# Side-chain replacements in a minibinder against an MbeD/MobD family protein

The starting design was a 91-residue minibinder with two helices, joined by a loop, lying along a helical stretch of its target, an MbeD/MobD family mobilization/exclusion protein from Gammaproteobacteria. All structures and binding effects described here were inferred by computation, not observed in experiments.

Target sequence: MTELERHLLNALETLQSEQEQQWRSLQTACDSLLGLYETTKKENASLQGEVRALRQQCEHLSKQVSSLATQVASLKA

Starting binder sequence: LLEEIKANKEILEEIFAAIIKTLTDGIEALEAALEDPDLDPNSEVGQLVKAKVKELKTDLAFSKRAKKILIAIADELIEVAKKREEVRGNQ

Predicted complex (target, then binder):
Amino acid sequence: MTELERHLLNALETLQSEQEQQWRSLQTACDSLLGLYETTKKENASLQGEVRALRQQCEHLSKQVSSLATQVASLKA
Amino acid sequence: LLEEIKANKEILEEIFAAIIKTLTDGIEALEAALEDPDLDPNSEVGQLVKAKVKELKTDLAFSKRAKKILIAIADELIEVAKKREEVRGNQ
Repeated sequence: MTELERHLLNALETLQSEQEQQWRSLQTACDSLLGLYETTKKENASLQGEVRALRQQCEHLSKQVSSLATQVASLKA
Repeated sequence: LLEEIKANKEILEEIFAAIIKTLTDGIEALEAALEDPDLDPNSEVGQLVKAKVKELKTDLAFSKRAKKILIAIADELIEVAKKREEVRGNQ
């Protein structure tokens, strides 16, 4: 085995170790991002529920306004 | 939550920068070694170096694509989180 070959084998081992550490770091960051995605998804579902409730309140108010307008028209008639 | 997503995006950018640098530097160094007249490219070590270069090139193409996808996901989450904070702040 030549000196160059020995150097290259050591370099390949070092490169492999560095790649493994970098891969682990990436996996951890991806797991964190997935957790943030799930949190965001849950909060969006809650917000959609709030919007749905507000739409129902607006529908109720619209009916109350229509009823009042009818009552006012009846009084003028 | 917005600050946590932003921090995660910065970490992802740093990790991908390190990965891509490791891959590009490794490819350059190992390809240069294969051109060295002192290395027999058909020896056991020469064959390992050739195999590693091929692996690194595949990893580089994957890493560049993965980076684009993951950063786009993080950017989308940032935009969603910004809009949610604006809605809650207006209440």

The binder's first helix ran antiparallel to the target, the loop covered target L4, E5 and L8, and the second helix ran back as far as target E43. Much of the interface was hydrophobic, with hydrogen bonds around target Q16, E18, Q19 and Q22 and a salt bridge between binder R84 and target E43. Each mutant was built from and compared with the current lead, initially this design. All replacements were in the binder.

## 1. N8→P, L12→F

Together, N8→P and L12→F were computed to be about neutral, and neither was kept. Binder N8 had hydrogen-bonded to the backbone of target A29 and touched target L33 and L36, whereas proline made no stable contact. At position 12, phenylalanine extended the contact from target A29 to L26, C30 and L33. The loss and the gain may have offset each other.

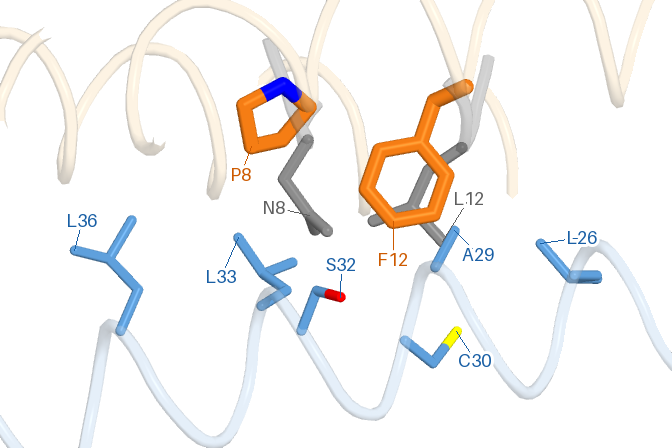
N8→P and L12→F near target L26, A29, C30, L33 and L36, with old side chains in gray, new ones in orange and target residues in blue. Only one of the repeated predictions is pictured each time, with dashes for its possible hydrogen bonds; only those that persist from model to model count as bonds in the text.

## 2. E4→F, I5→N, I15→P, L39→A

The predicted effect of E4→F, I5→N, I15→P and L39→A was strongly negative, and no reliable binding arrangement emerged. Binder E4 had only grazed target L36, but I5 had rested on it, I15 on target S25 and L26, and L39 on target L8. Losing hydrophobic side chains and placing proline within a helix were both plausible causes.

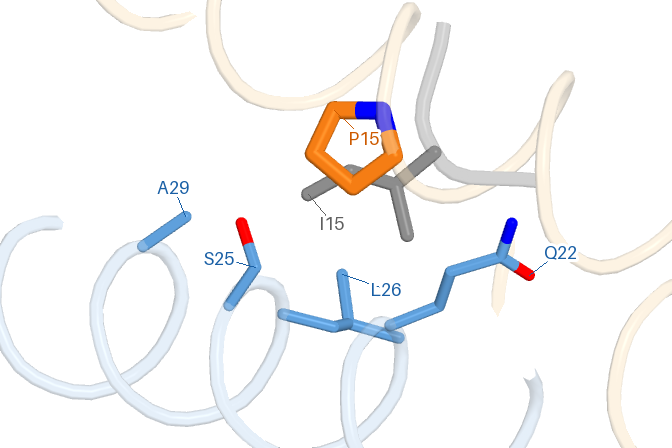
I15→P near target Q22, S25, L26 and A29.

## 3. T22→S, L77→V

Combining T22→S with L77→V was computed to be highly unfavorable. Binder T22 had hydrogen-bonded to target E18 and Q22. Serine retained a hydroxyl but hardly reached them, suggesting that threonine's methyl group helped position it. At position 77, the shorter valine kept target Y37 but lost L33 and T40. New contacts elsewhere, including a hydrogen bond from binder D59 to target Q19, did not compensate.

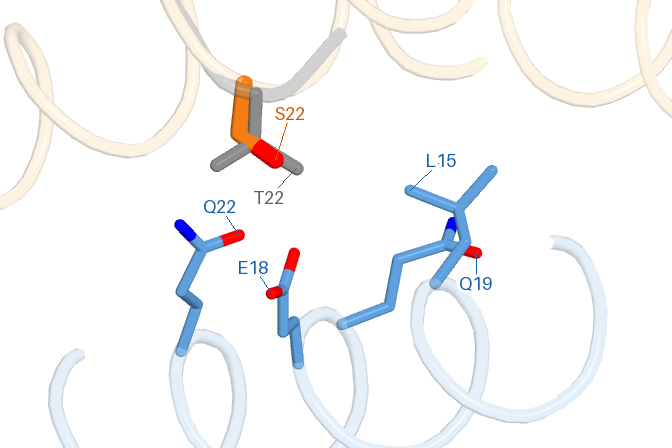
T22→S near target L15, E18, Q19 and Q22.

## 4. V45→R, V87→F

V45→R with V87→F had a large negative predicted effect, leaving the binder's placement uncertain. Binder V45 had sat against target E5, L8 and L9, while V87 had just brushed target L47. A long, charged arginine probably suited the leucines poorly, although the bulky phenylalanine could also have contributed.

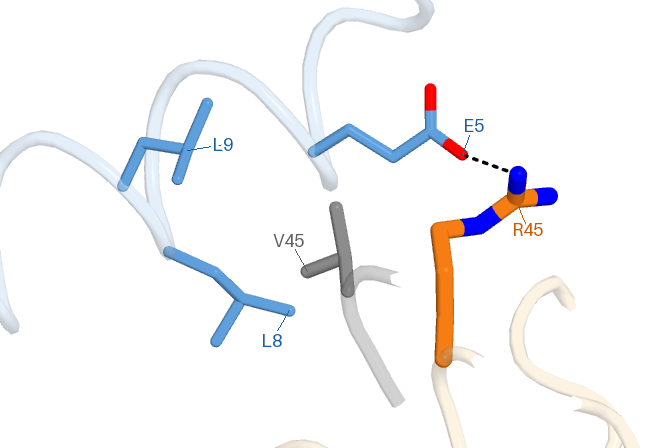
V45→R near target E5, L8 and L9.

## 5. E4→M, I15→Y, I19→H, L77→I

The mutant carrying E4→M, I15→Y, I19→H and L77→I was computed to be very unfavorable and yielded no dependable complex. Binder E4 had been peripheral, whereas I15 and I19 had shared target L26, and L77 had spanned target L33, Y37 and T40. Polar rings may have fitted badly around target L26, but no replacement was tested alone.

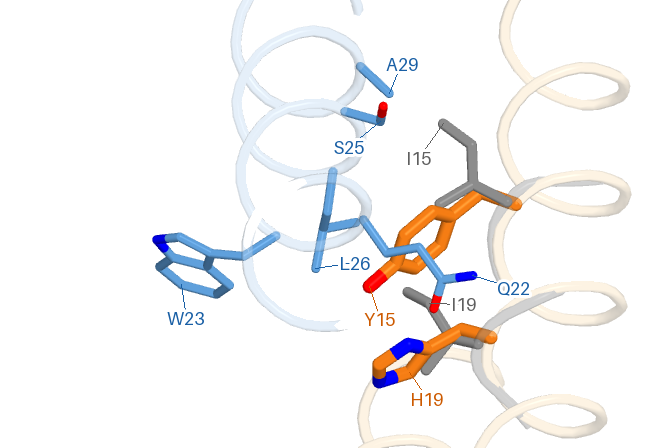
I15→Y and I19→H near target Q22, W23, S25, L26 and A29.

## 6. L1→V, L39→R

For L1→V and L39→R, the predicted effect was negative. Binder L1 had lain against target T39 and T40, which the shorter valine scarcely reached. Arginine at position 39 only skimmed target L8, where leucine had offered a matching nonpolar surface. Binder V45 also lost target L8, suggesting that the loop end of the interface had loosened.

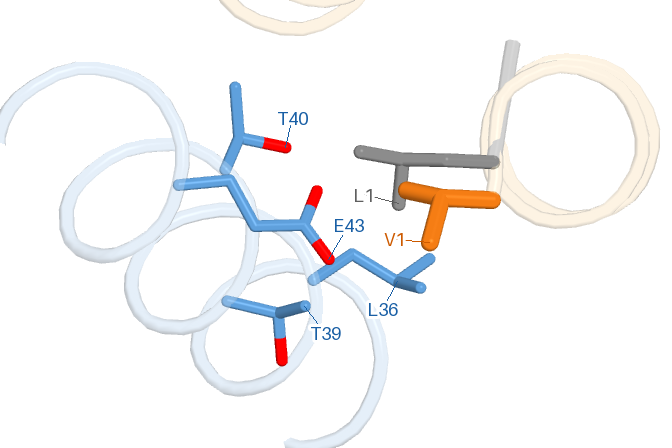
L1→V near target L36, T39, T40 and E43.

## 7. E4→M, T22→N, S43→Y, V49→L

E4→M, T22→N, S43→Y and V49→L were jointly computed to be strongly unfavorable, and the binder could not be placed with confidence. Binder E4 and V49 had made only marginal contacts, but T22 had hydrogen-bonded to target E18 and Q22, and S43 to target E5. Larger polar side chains may have been unable to reproduce the geometry of these short hydroxyl-bearing ones.

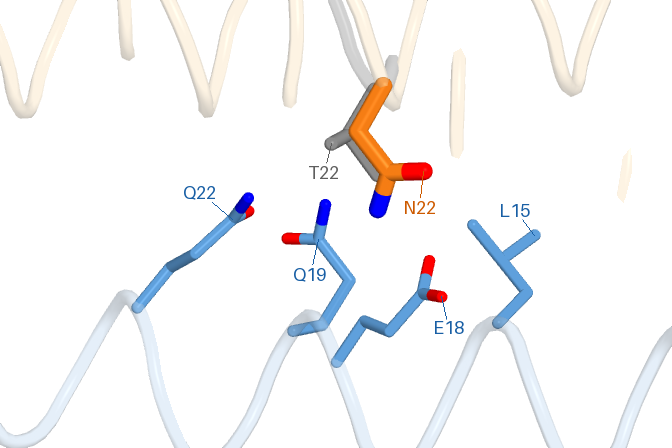
T22→N near target L15, E18, Q19 and Q22.

## 8. R84→M, V87→I

With R84→M and V87→I, the predicted effect was positive, and this mutant became the current lead. Methionine gave up the salt bridge to target E43 but stayed against that residue and reached target N44 and L47. Isoleucine settled onto target L47, which valine had only brushed, and binder F62 gained contact with target W23. Covering the leucine with nonpolar side chains plausibly outweighed the lost charge pair.

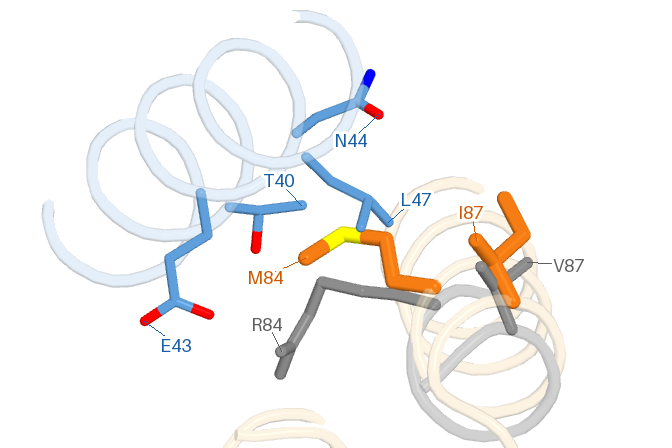
R84→M and V87→I near target T40, E43, N44 and L47.

## 9. L39→N, L70→A

Introducing L39→N and L70→A was computed to be highly unfavorable. The polar asparagine touched target L4 in place of L8, and alanine was apparently too short to reach target C30 as leucine had. Binder K52 also lost target L15 and its hydrogen bond to target Q19. A new salt bridge between binder R88 and target E43 did not offset these losses.

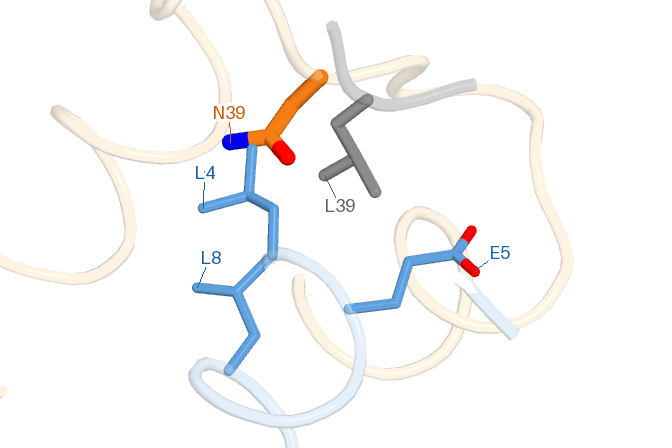
L39→N near target L4, E5 and L8.

## 10. I19→Y, M84→I

The predicted effect of I19→Y with M84→I was negative. At position 19, tyrosine kept target Q22 but exchanged L26 for the polar Q19. At position 84, isoleucine kept target E43 and N44 but fell short of L47. Each replacement thus gave up a target leucine, a likely cost, and binder F62 also lost target W23.

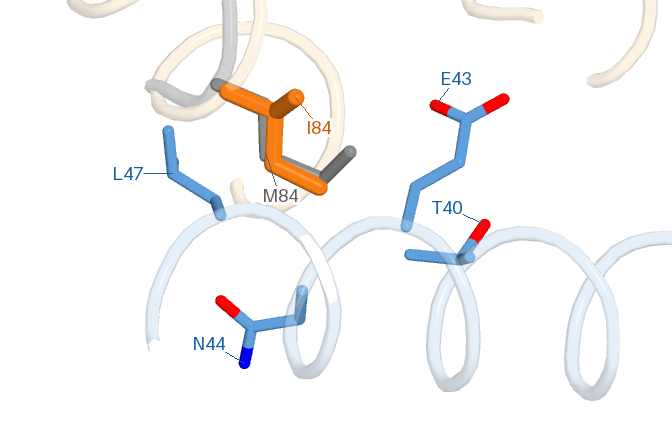
M84→I near target T40, E43, N44 and L47.

## 11. E44→P, K52→L

E44→P and K52→L together had a strongly negative predicted effect. Position 44 made no lasting target contact before or after. Binder K52 had laid its aliphatic stem on target L12 and L15 while hydrogen-bonding to target Q16 and Q19. Leucine, shorter and lacking the amino group, retained only target L12. Binder T22 also lost target E18.

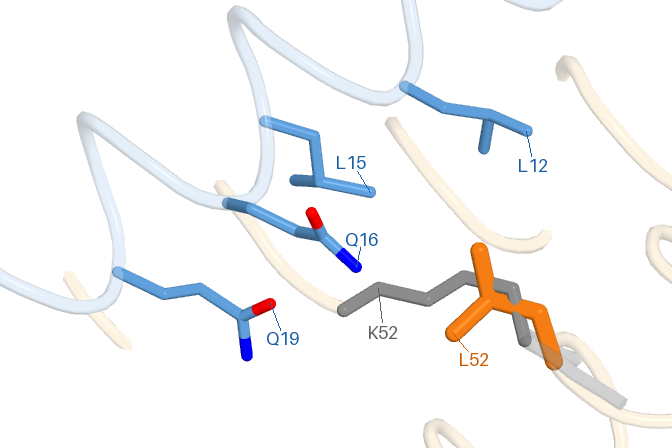
K52→L near target L12, L15, Q16 and Q19.

## 12. L12→F, L48→V

Pairing L12→F with L48→V was computed to be unfavorable. Phenylalanine again reached beyond target A29 to L26, C30 and L33, while position 48 stayed marginal. However, binder I19 lost target L26, and binder K52 lost target L15 and its hydrogen bond to Q19. As in mutant 1, the ring's broader contact brought no net predicted gain, though its own contribution was not isolated.

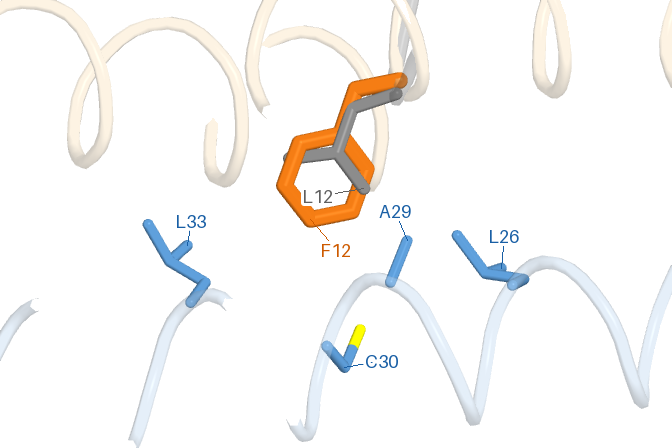
L12→F near target L26, A29, C30 and L33.

## 13. E4→A, I11→E, I19→M, E76→V

The combination of E4→A, I11→E, I19→M and E76→V was computed to be favorable, and all were carried into the current lead. Methionine kept isoleucine's contacts with target Q22 and L26 and added W23, and binder I73 gained target L33. Alanine at position 4 largely withdrew from target L36, position 11 still only grazed target A29, and position 76 stayed off the interface. A flexible nonpolar chain reaching the tryptophan offered one explanation, but the other replacements may have shared the credit.

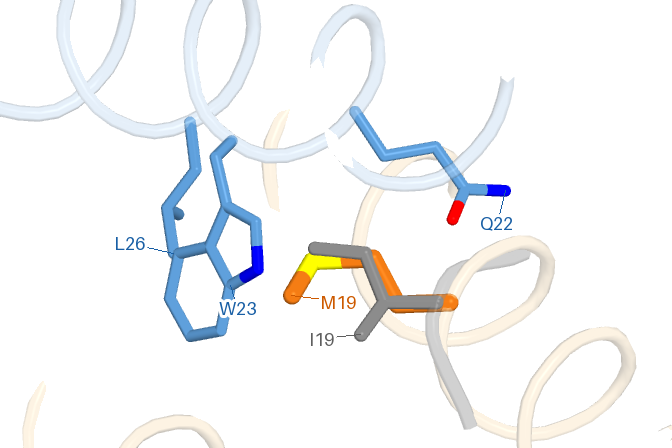
I19→M near target Q22, W23 and L26.

## 14. E11→R, L23→G

E11→R with L23→G produced essentially no predicted change and was not retained. Position 11 traded a glancing contact with target A29 for one with target S25, and glycine removed a faint contact with target Q19. Binder I73 lost target L33. Tolerance of a charge reversal and of a removed side chain suggested that both positions were peripheral.

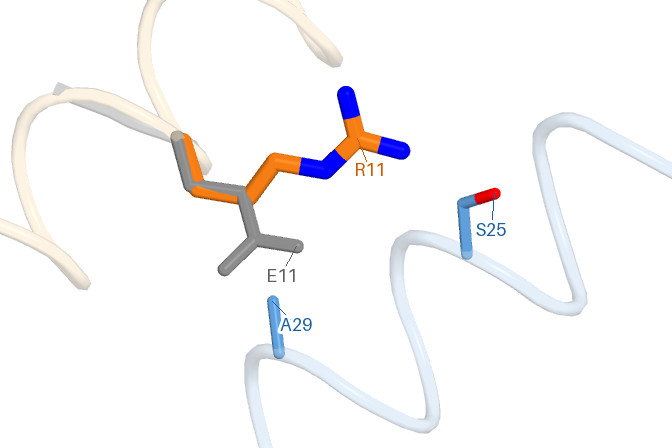
E11→R near target S25 and A29.

## 15. I5→L, E11→D

I5→L and E11→D were computed to be roughly neutral, so the current lead stood. Leucine lay on target L36 as isoleucine had, consistent with their similar size and hydrophobicity. The shorter aspartate lost the faint contact with target A29, and binder I73 again left target L33, without evident cost.

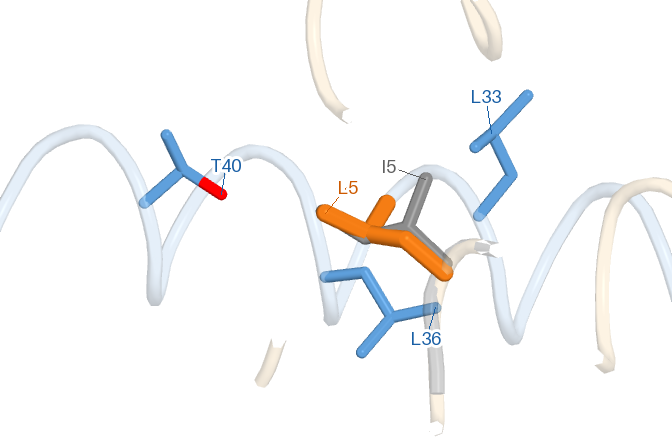
I5→L near target L33, L36 and T40.

## 16. A18→E, K52→L, S63→D, R88→Q

For A18→E, K52→L, S63→D and R88→Q, the predicted effect was negative. Position 18 kept its backbone hydrogen bond to target Q22, and position 63 lost a slight contact with target W23. Leucine at position 52 again retained only target L12. In the current lead, binder R88 formed salt bridges with target E43 and E50 and a hydrogen bond to the E43 backbone, whereas the uncharged glutamine kept only its contact with target L47. The lost polar interactions were a likely cause.

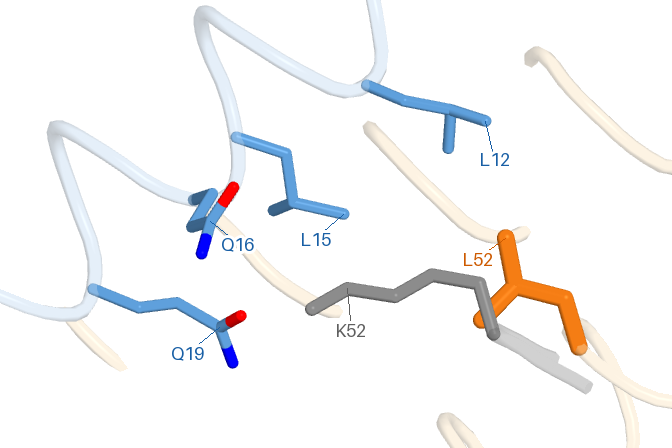
K52→L near target L12, L15, Q16 and Q19.

## 17. D36→M, L70→V

The predicted effect of D36→M and L70→V was negligible, and neither was adopted. Methionine touched target L4 as aspartate had. Valine preserved leucine's contact with target C30, unlike the alanine of mutant 9, suggesting that a medium-sized nonpolar side chain sufficed. Added contacts from binder N8 and L77 to target L33 brought no evident benefit.

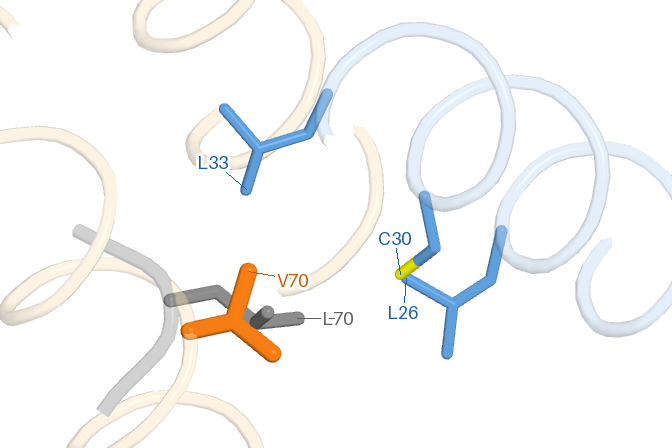
L70→V near target L26, C30 and L33.

## 18. I15→L, A18→V, F62→L, I87→E

Taken together, I15→L, A18→V, F62→L and I87→E were computed to be unfavorable and were not kept. Leucine at position 15 held target S25 but lost L26, and valine at position 18 lost the backbone hydrogen bond to target Q22. Glutamate still touched target L47, though its charge was a poor match. Target W23 lost contact with both position 62 and binder M19, and binder T22 lost target E18, suggesting a weakened interface center.

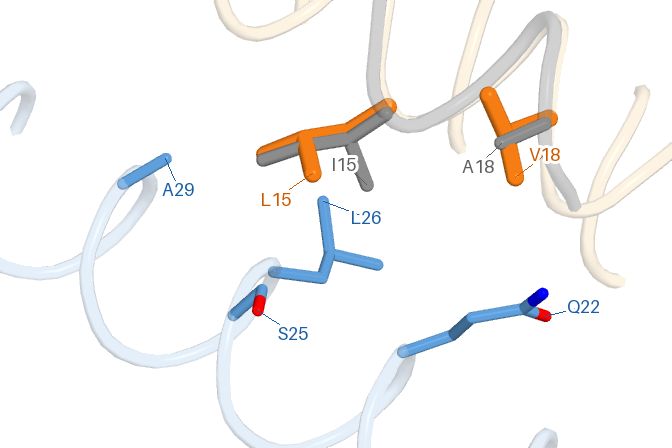
I15→L and A18→V near target Q22, S25, L26 and A29.

## The final design and what the target favors

The best design was mutant 13, carrying E4→A, I11→E, I19→M, E76→V, R84→M and V87→I. It was computed to be far more favorable than the starting design, with a confidently predicted interface.

Final binder sequence: LLEAIKANKEELEEIFAAMIKTLTDGIEALEAALEDPDLDPNSEVGQLVKAKVKELKTDLAFSKRAKKILIAIADVLIEVAKKMEEIRGNQ

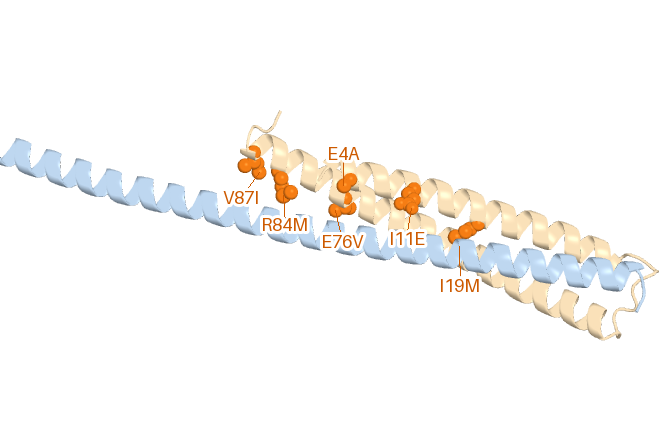
The final complex, with the target in pale blue, the binder in pale orange and side chains that differ from the start as orange spheres.

Because replacements always came in groups, preferences at single positions remained inferences. The predictions favored nonpolar coverage along the length of the target: binder L39 and V45 on target L8, binder I15 and M19 on target L26, binder M19 and F62 on target W23, binder L77 on target Y37 and T40, and binder M84 and I87 on target L47. Leucine or isoleucine appeared acceptable at position 5, against target L36, and leucine or valine at position 70, against target C30.

At the target's polar sites, the predictions favored short hydroxyl-bearing side chains at binder T22, for target E18 and Q22, and at binder S43, for target E5. They favored long basic side chains at binder K52, for target Q16 and Q19, and at binder R88, for target E43 and E50. Binder positions 11, 23 and 36 appeared tolerant.

The predictions argued against polar, charged or very small side chains at binder positions 39 and 45 where tested, polar rings or proline at position 15, polar rings at position 19, and branching next to the backbone at position 77. They also disfavored exchanging the hydrogen-bonding lysine at position 52 for leucine, even beside the target's own leucines.